# Shaping an antibody interface against ribosomal protein eS17

A lone tyrosine sits on a loop just beyond a helix, in a site that mixes leucines, isoleucines and a methionine with charged and polar side chains. The site belongs to our target, small ribosomal subunit protein eS17 from the TACK group of archaea.

Target sequence: MGKVRIGLVKRTARKLVEMYPDIFTEDFEHNKRIVSQLIETPSKKLRNQIAGYVTRLIRLYKRTGELQYLIEQQHAEEFRAALFQQQQEQPSGQAEQQSQQTQ

Starting antibody Fv: VH: QVHLVQSGSELKKPGASVKVSCKASGYTFTDRAIKWVRQAPGQGLEWMGWINPDTGKPAYAQGFTGRFVFSLDTSVDTAFLEISSLKTEDTGIYYCATGKYYDDGSISYIYPNLEVWGRGTLVTVSS VL: QSVLTQPPSASGTPGQSVNISCSGSSSNFPIPYAYWYQQLPGTAPKLLIYRSSNRPSGVPDRFSGSKSDTSASLAISGLRSEDEADYYCATYGNSPGGVLFGGGTKLTVL

This is the structural model for those sequences.
């Protein structure tokens, strides 16, 4: 049953890198500290597993160029949101229609 | 639109208790955490802690783990701060504020923004 | 234990630019996002800058922010008398949901 939690680890790590593409590094201890500030998990073991996968994703995304793409995409969305601040504010998935905060 | 309405000023004597309310409106109550910030007279902002909107579990900053209790009443979308055994140094303005919160059933994502603030509740503790 | 240090005061004249600094260490700023709050006299704080450089609805573009590894800066261009307020920087605290505030800077417009 530890394998069922592997899907949770991967999904959570991907979400964190997508939400915060510019704060993680290739250093596990740095990423572990960051993850412990961003999320609350049921266990320390799960938090460490997420941090480990974040570290692996950062190494991969730097090598393939995807990390820079995520950073640029996030900056473009923030710029577009700033231009349209006169409209209604919305969070996240529904939130992309309220676009002034999230990060 | 997100709105936080706090209860009115309180004048108390040392040793008494006070309960400050913070009524939320304009959003689904479990979508945002309620966060508490204190400001003593002439002083800066002081982080007190927050309460998880799904579980009702409080998290207190260091220095606020004794006489301070956060709670919720989800039937009326209201958060509470209770301070017991009041001391004169508890005098100050107590703000509730809110920012985004998301829980996927296993992981809680807590965002640090204090996007919307209540007007504050002045609590004065004097002899 | 962590401290974000701000100058206790700053001043400028109308039309000038002013910068307010916020200094920490690698242990207080591991997440490179700074947040700024404006507190006008007698009012609640208001979110002014989030994620180092973004403005919520209603905040004029003459307010801008930047961040390095261990410091952040709030810049106010075209200074106006209504900008006279206390300004607080903030970042992530040590635990989920926590916030670390700077000590605040009182801005006077001369």
């Amino acid at each position: 049953m530890g394998k069922v939690r592997i899907g949770l680890v991967k999904r959570t790590a991907r979400k964190l890198v997508e939400m915060y593409p510019d704060i993680f590094t290739e250093d596990f201890e740095h990423n572990k500290r960051i993850v412990s500030q961003l999320i609350e998990t049921p266990s320390k073991k799960l938090r460490n597993q997420i941090a480990g996968y974040v570290t692996r994703l950062i190494r991969l995304y730097k090598r393939t160029g995807e990390l820079q793409y995520l950073i640029e995409q996030q900056h473009a969305e923030e710029f577009r949101a700033a231009l349209f601040q006169q409209q209604q504010e919305q969070p996240s998935g529904q939130a992309e229609q309220q676009s002034q905060q999230t990060q | 639109q997100v709105h936080l309405v706090q209860s009115g000023s309180e004048l108390k004597k040392p040793g008494a208790s006070v309960k400050v309310s913070c009524k939320a409106s304009g959003y689904t109550f479990t979508d945002r955490a309620i966060k508490w910030v204190r400001q003593a007279p002439g002083q800066g902002l002081e982080w007190m802690g927050w309460i998880n909107p799904d579980t009702g579990k409080p998290a207190y900053a260091q220095g606020f783990t004794g006489r301070f209790v956060f709670s919720l009443d989800t039937s009326v979308d209201t958060a509470f701060l209770e301070i017991s055994s009041l001391k004169t140094e508890d005098t100050g303005i107590y703000y509730c504020a809110t920012g985004k919160y998301y829980d996927d059933g296993s992981i809680s994502y807590i965002y640090p923004n204090l996007e919307v603030w209540g007007r504050g509740t002045l609590v004065t503790v004097s002899s | 234990q962590s401290v974000l240090t701000q100058p206790p005061s700053a001043s400028g004249t109308p039309g000038q630019s002013v910068n307010i600094s916020c200094s920490g260490s690698s242990s207080n700023f591991p997440i490179p996002y700074a947040y700024w709050y404006q507190q006008l006299p007698g009012t609640a704080p208001k979110l002014l800058i989030y994620r180092s450089s973004n403005r919520p609805s209603g905040v004029p573009d003459r307010f801008s922010g930047s961040k390095s590894d261990t410091s952040a800066s709030l810049a106010i261009s075209g200074l106006r008398s209504e900008d006279e307020a206390d300004y607080y920087c903030a970042t992530y605290g040590n635990s989920p949901g926590g916030v670390l505030f700077g000590g605040g800077t009182k801005l006077t417009v001369l």

All structures and changes in binding described here are predictions rather than measurements. Numbering runs sequentially along each chain and follows no antibody scheme. Each step modifies the current lead, the best design so far.

## Step 1: Heavy-chain Ser106 to Lys, light-chain Arg51 to Gly

Heavy-chain Ser106 in CDR-H3 rests against target Leu8. Light-chain Arg51 in CDR-L2 hydrogen-bonds to target Gln74 and forms a salt bridge with target Glu78.

The variant is predicted to bind far worse, and no reliable pose emerges. Glycine cannot replace arginine's polar bonds, and lysine may be unwelcome near a basic target helix, but their effects cannot be separated.

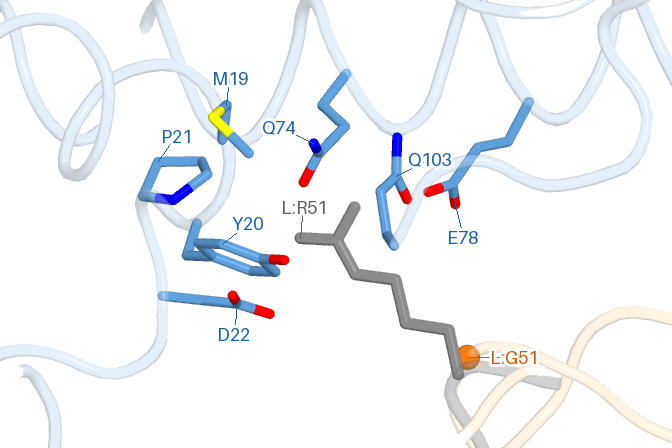
Light-chain Arg51 (gray) to Gly (orange), laid onto the earlier pose, with target residues including Gln74 and Glu78 in blue. Each close-up shows one of several predicted models, with close polar atoms joined by dashes; a bond that most other predictions lack is treated as absent in the text.

## Step 2: Heavy-chain Asn113 to Phe, light-chain Tyr33 to Leu

Heavy-chain Asn113 in CDR-H3 only grazes target Thr102 and Gln103. Light-chain Tyr33 in CDR-L1 lies against target Tyr20, Asp22 and Ile23, hydrogen-bonding to the aspartate.

Predicted affinity is much lower, with no dependable placement of the antibody. Losing tyrosine's ring and hydroxyl is a plausible cause, although the new phenylalanine may contribute.

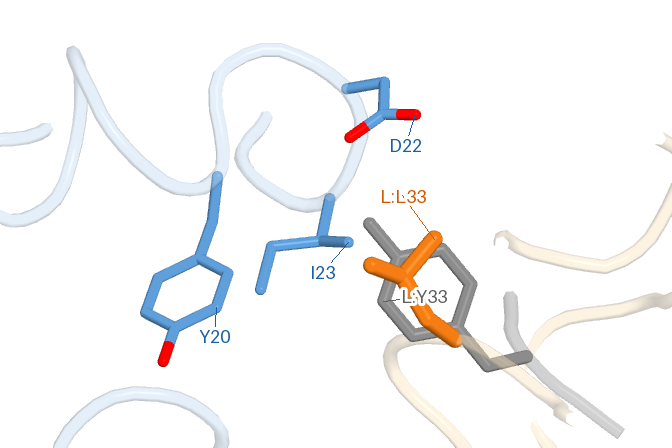
Light-chain Tyr33 to Leu beside target Tyr20, Asp22 and Ile23.

## Step 3: Heavy-chain Tyr109 to Ile, light-chain Tyr33 to Leu

Heavy-chain Tyr109 in CDR-H3 nestles against target Lys15, Leu16 and Ile39. Light-chain Tyr33 again starts out on the target's Tyr20 loop.

This pair underperforms badly in silico and yields no trustworthy pose. Smaller aliphatic side chains probably cannot cover the surfaces these rings occupy. The mutation shared with step 2 is a suspect, but it is never tested alone.

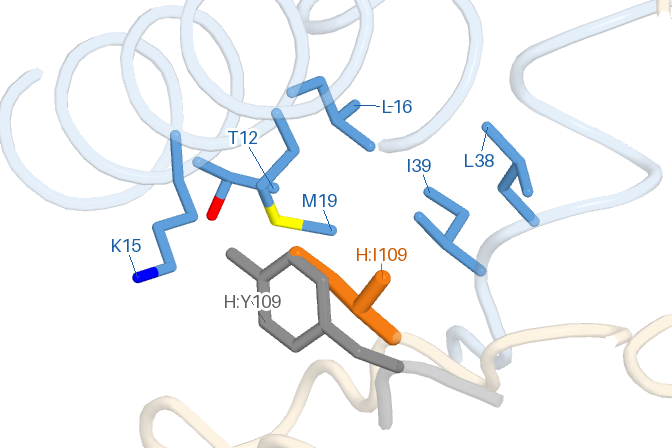
Heavy-chain Tyr109 to Ile near target Lys15, Leu16, Met19 and Ile39.

## Step 4: Heavy-chain Ser106 to Gly

This mutation removes the small CDR-H3 side chain that touches target Leu8.

It is expected to enhance affinity, and the variant becomes the current lead. The glycine merely brushes target Glu40, Thr41 and Pro42. However, heavy-chain Ile107 trades target Thr12 for Leu8 and Leu46, and heavy-chain Asp104 gains a salt bridge with target Arg11. Glycine's size or backbone freedom probably lets its neighbors settle more closely.

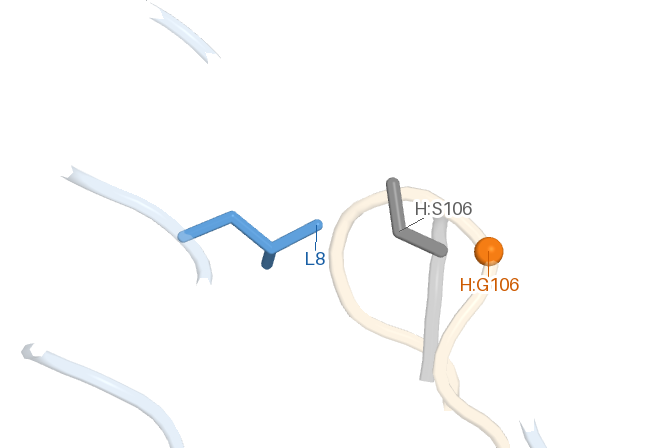
Heavy-chain Ser106 to Gly next to target Leu8.

## Step 5: Heavy-chain Asn113 to His

In the current lead, this asparagine hydrogen-bonds to Thr102 at the end of the target's glutamine-rich tail.

The mutation is predicted to be harmless but no improvement, so it is not kept. Histidine makes no lasting target contact, suggesting that bonds to this probably flexible tail are worth little.

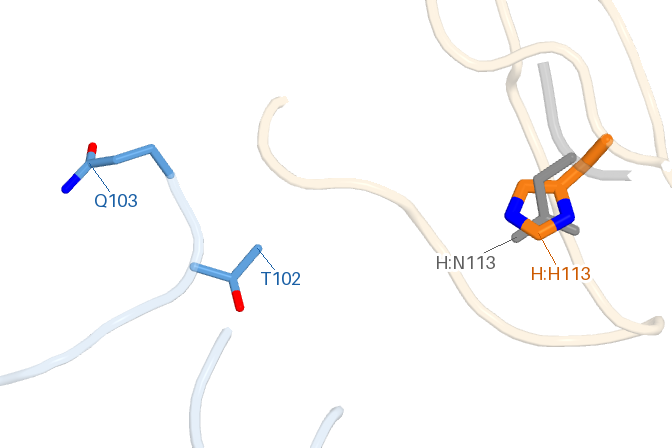
Heavy-chain Asn113 to His with target Thr102 and Gln103.

## Step 6: Heavy-chain Asn52 to Leu and Tyr109 to Asp

Heavy-chain Asn52 in CDR-H2 just reaches target Glu40, while heavy-chain Tyr109 covers target Lys15, Leu16 and Ile39.

Predicted affinity falls sharply, and the complex cannot be modelled with confidence. The likelier cause is a short, charged aspartate facing a largely hydrophobic patch, even with a lysine nearby. A cost from the leucine cannot be excluded.

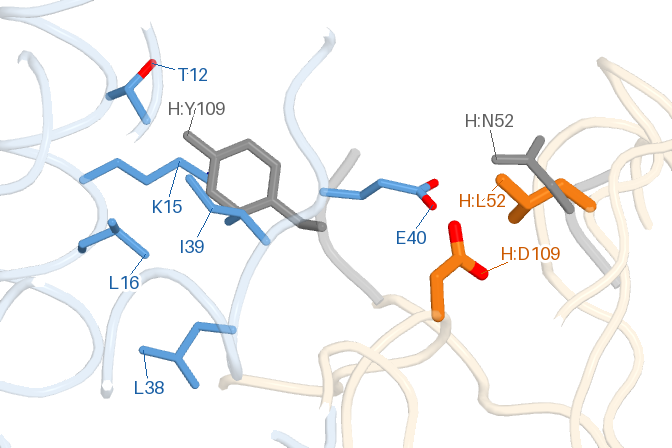
Heavy-chain Tyr109 to Asp and Asn52 to Leu, laid onto the earlier pose, with target Lys15, Leu16, Ile39 and Glu40.

## Step 7: Heavy-chain Gly99 to Asp and Pro112 to Ala

Neither of these CDR-H3 residues touches the target consistently.

The variant is predicted to bind about as well as the current lead, which stays. Both new residues remain off the interface. Among the changes elsewhere, heavy-chain Asp104 gains a salt bridge with target Lys15, while light-chain Ile31 leaves target Ile23, Ile34 and Gln37. These shifts may offset each other.

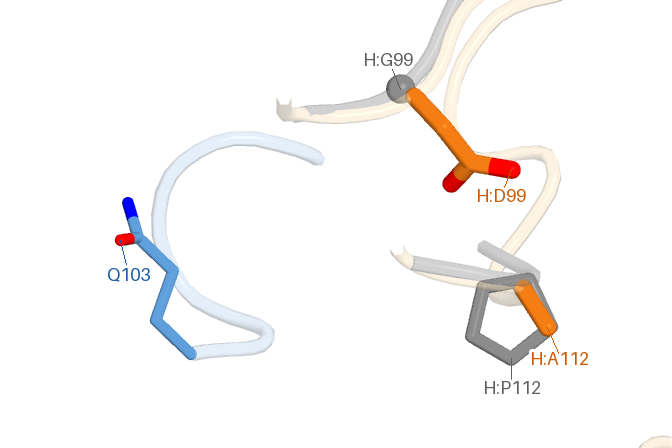
Heavy-chain Pro112 to Ala and Gly99 to Asp with target Gln103.

## Step 8: Heavy-chain Ser108 to Leu, light-chain Tyr50 to Val

Heavy-chain Ser108 in CDR-H3 hydrogen-bonds backbone to backbone with target Glu40. Light-chain Tyr50, a framework residue, bonds to the backbone of target Gln101 and leans on target Thr102.

Predicted affinity is essentially unchanged, and neither mutation is kept. Although the pose shifts, leucine preserves the backbone bond, which needs no particular side chain, and also rests against target Glu40. Valine lets go of the tail, again suggesting that region is dispensable.

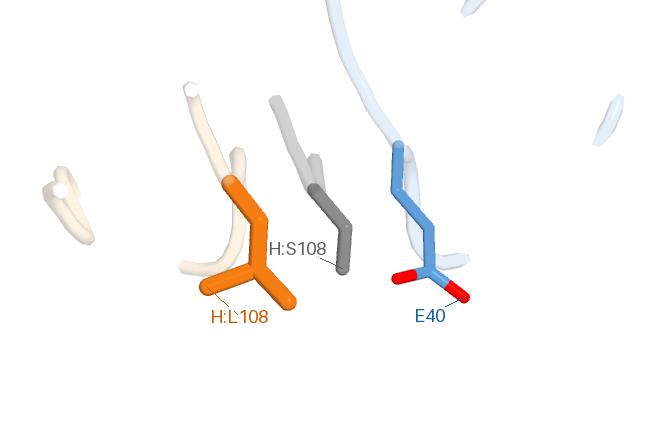
Heavy-chain Ser108 to Leu beside target Glu40.

## Step 9: Light-chain Phe29 to Leu and Tyr35 to Phe

In CDR-L1, light-chain Phe29 has no persistent target contact, and light-chain Tyr35 only skims target Gln103.

The variant performs on a par with the current lead in silico and is set aside. The pose shifts, with leucine just reaching target Arg33 and phenylalanine making no stable contact. These peripheral positions seem to accept conservative replacements.

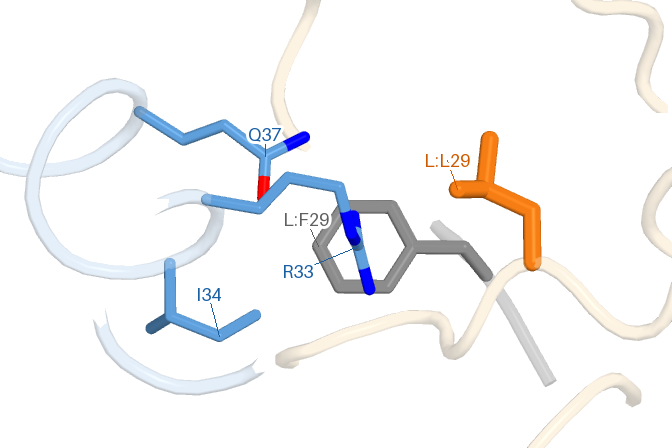
Light-chain Phe29 to Leu near target Arg33, Ile34 and Gln37.

## Step 10: Heavy-chain Gly106 to Tyr

A large ring replaces the glycine that lightly touches target Glu40, Thr41 and Pro42.

This is expected to reduce affinity, so glycine stays. Tyrosine contacts target Leu8, as serine did, but heavy-chain Asp104 loses its salt bridge with target Arg11, and heavy-chain Tyr102 leaves target Lys15. A side chain here seems to obstruct the loop's better arrangement.

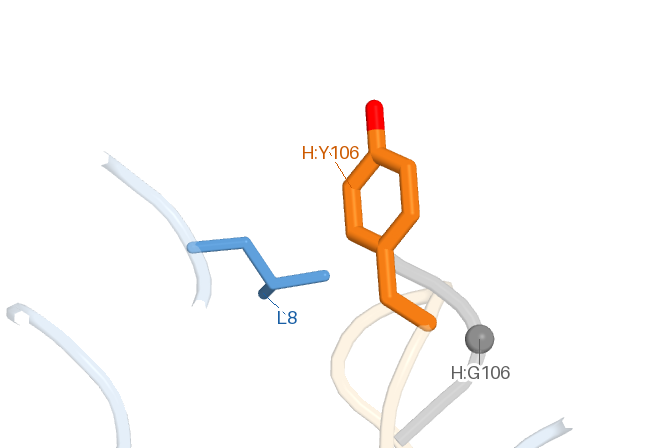
Heavy-chain Gly106 to Tyr next to target Leu8.

## Step 11: Heavy-chain Arg32 to Lys, light-chain Pro96 to Ala

Heavy-chain Arg32 in CDR-H1 makes no regular target contact. Light-chain Pro96 in CDR-L3 sits against target Ser36, Ile39 and Glu40.

The pair outperforms the current lead in silico, and both mutations carry forward. Alanine's backbone hydrogen-bonds to target Glu40. Heavy-chain Ile110 gains packing and a backbone pairing with target Leu38, although light-chain Ile31 loses contacts. Replacing proline frees a backbone NH, which may explain the gain. The lysine remains off the interface, but an indirect contribution is possible.

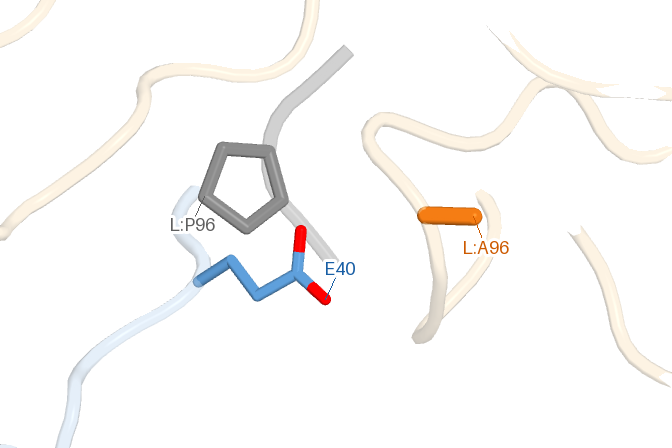
Light-chain Pro96 to Ala beside target Glu40, with the old binder laid onto the new pose.

## Step 12: Light-chain Pro32 to Tyr

This CDR-L1 proline lies against target Gln37 and Leu38.

The mutation is predicted to be harmful and is dropped. Tyrosine reaches target Ile23 and Ile34 instead, and heavy-chain Ile110 loses its hold on target Leu38. New polar bonds from CDR-H3 to target Lys15 apparently do not compensate. Compact, rigid proline may help the two chains fit together around target Leu38.

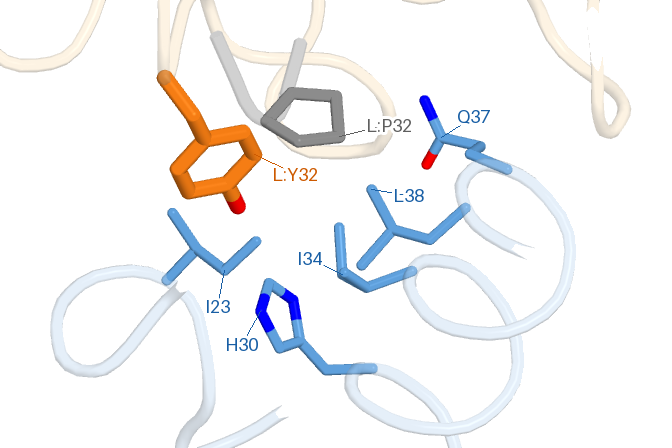
Light-chain Pro32 to Tyr among target Ile23, Ile34, Gln37 and Leu38.

## Step 13: Heavy-chain Tyr109 to Trp, light-chain Tyr92 to Ile

Heavy-chain Tyr109 now contacts target Lys15, Leu16, Met19 and Ile39. Light-chain Tyr92 in CDR-L3 touches target Tyr20, Gln37 and Leu38, hydrogen-bonding to the tyrosine and, through its backbone, to the glutamine.

The variant is predicted to bind much worse. Tryptophan keeps the old partners and adds target Thr12, while isoleucine loses target Tyr20. The pose shifts, and heavy-chain Ile110 separates from target Leu38 and Ile39, perhaps because the larger ring displaces the loop.

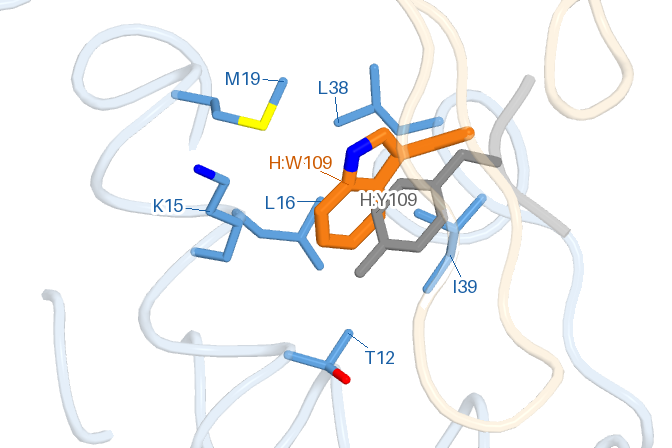
Heavy-chain Tyr109 to Trp with target Thr12, Lys15, Leu16, Met19 and Ile39.

## Step 14: Light-chain Tyr92 to Ile

Here only the tyrosine spanning target Tyr20, Gln37 and Leu38 changes.

Predicted affinity is lower than the current lead's. Isoleucine retains the contacts with target Gln37 and Leu38 but not Tyr20, presumably for lack of reach and a hydroxyl. The decline is smaller than in step 13, implying that tryptophan adds its own penalty there.

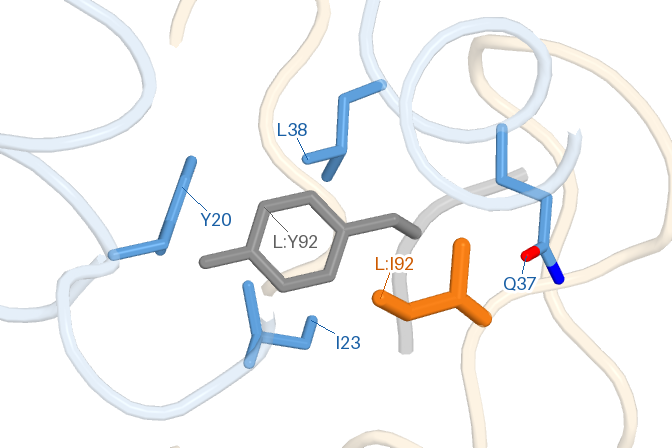
Light-chain Tyr92 to Ile near target Tyr20, Ile23, Gln37 and Leu38.

## Step 15: Heavy-chain Tyr109 to Lys, light-chain Tyr92 to Asn

Polar side chains replace the heavy-chain ring on the target's Leu16 patch and the light-chain ring beside target Tyr20.

The variant underperforms severely in silico. In a shifted pose, lysine only grazes target Met19, Leu38 and Ile39, and asparagine keeps just target Leu38. Lost aromatic packing probably matters, possibly along with repulsion from target Lys15.

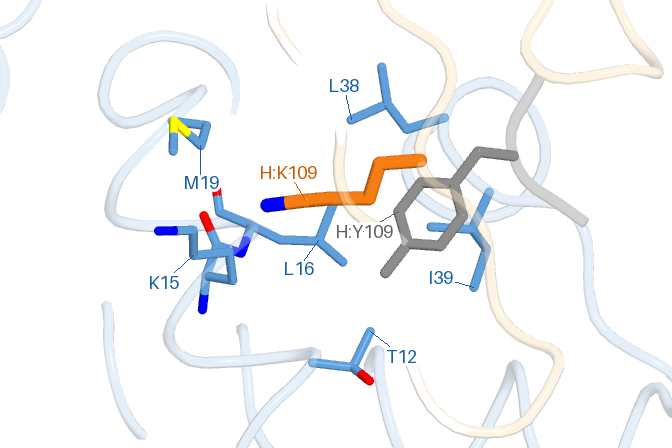
Heavy-chain Tyr109 to Lys with target Lys15, Leu16, Met19, Leu38 and Ile39.

## The final design

The best design comes from step 11 and carries heavy-chain Arg32 to Lys, heavy-chain Ser106 to Gly and light-chain Pro96 to Ala. It is predicted to bind far better than the starting antibody.

Final sequence: VH: QVHLVQSGSELKKPGASVKVSCKASGYTFTDKAIKWVRQAPGQGLEWMGWINPDTGKPAYAQGFTGRFVFSLDTSVDTAFLEISSLKTEDTGIYYCATGKYYDDGGISYIYPNLEVWGRGTLVTVSS VL: QSVLTQPPSASGTPGQSVNISCSGSSSNFPIPYAYWYQQLPGTAPKLLIYRSSNRPSGVPDRFSGSKSDTSASLAISGLRSEDEADYYCATYGNSAGGVLFGGGTKLTVL

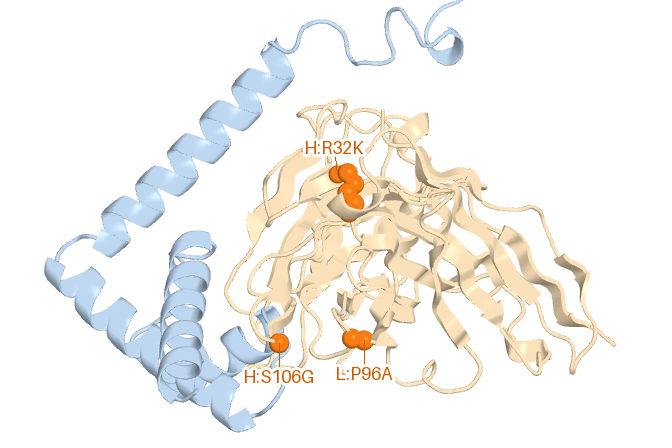
The final complex, with the target in pale blue, the binder in pale orange and side chains that differ from the start as orange spheres.

## What this target wants

The predictions favor hydrophobic coverage of target Leu8, Leu16, Met19 and Ile39 by heavy-chain Ile107 and Tyr109. Alongside it, they favor backbone hydrogen bonds to target Leu38 and Glu40 from heavy-chain Ser108 and Ile110 and light-chain Ala96 and Gly97. Compact residues appear to support this fit: glycine at heavy-chain 106, proline at light-chain 32 and probably alanine at light-chain 96.

Around the target's Tyr20 loop, the favored design keeps light-chain Tyr92 and Tyr33, each offering a ring and a hydroxyl. Its salt bridges pair heavy-chain Asp104 with target Arg11 and light-chain Arg51 with target Glu78.

The predictions disfavor bulk at heavy-chain 106 or light-chain 32, and a shorter side chain at light-chain 92. Every variant replacing heavy-chain Tyr109, light-chain Tyr33 or light-chain Arg51 is predicted to bind far worse, though each carries a second mutation. Contacts with the tip of the target's tail appear to offer little.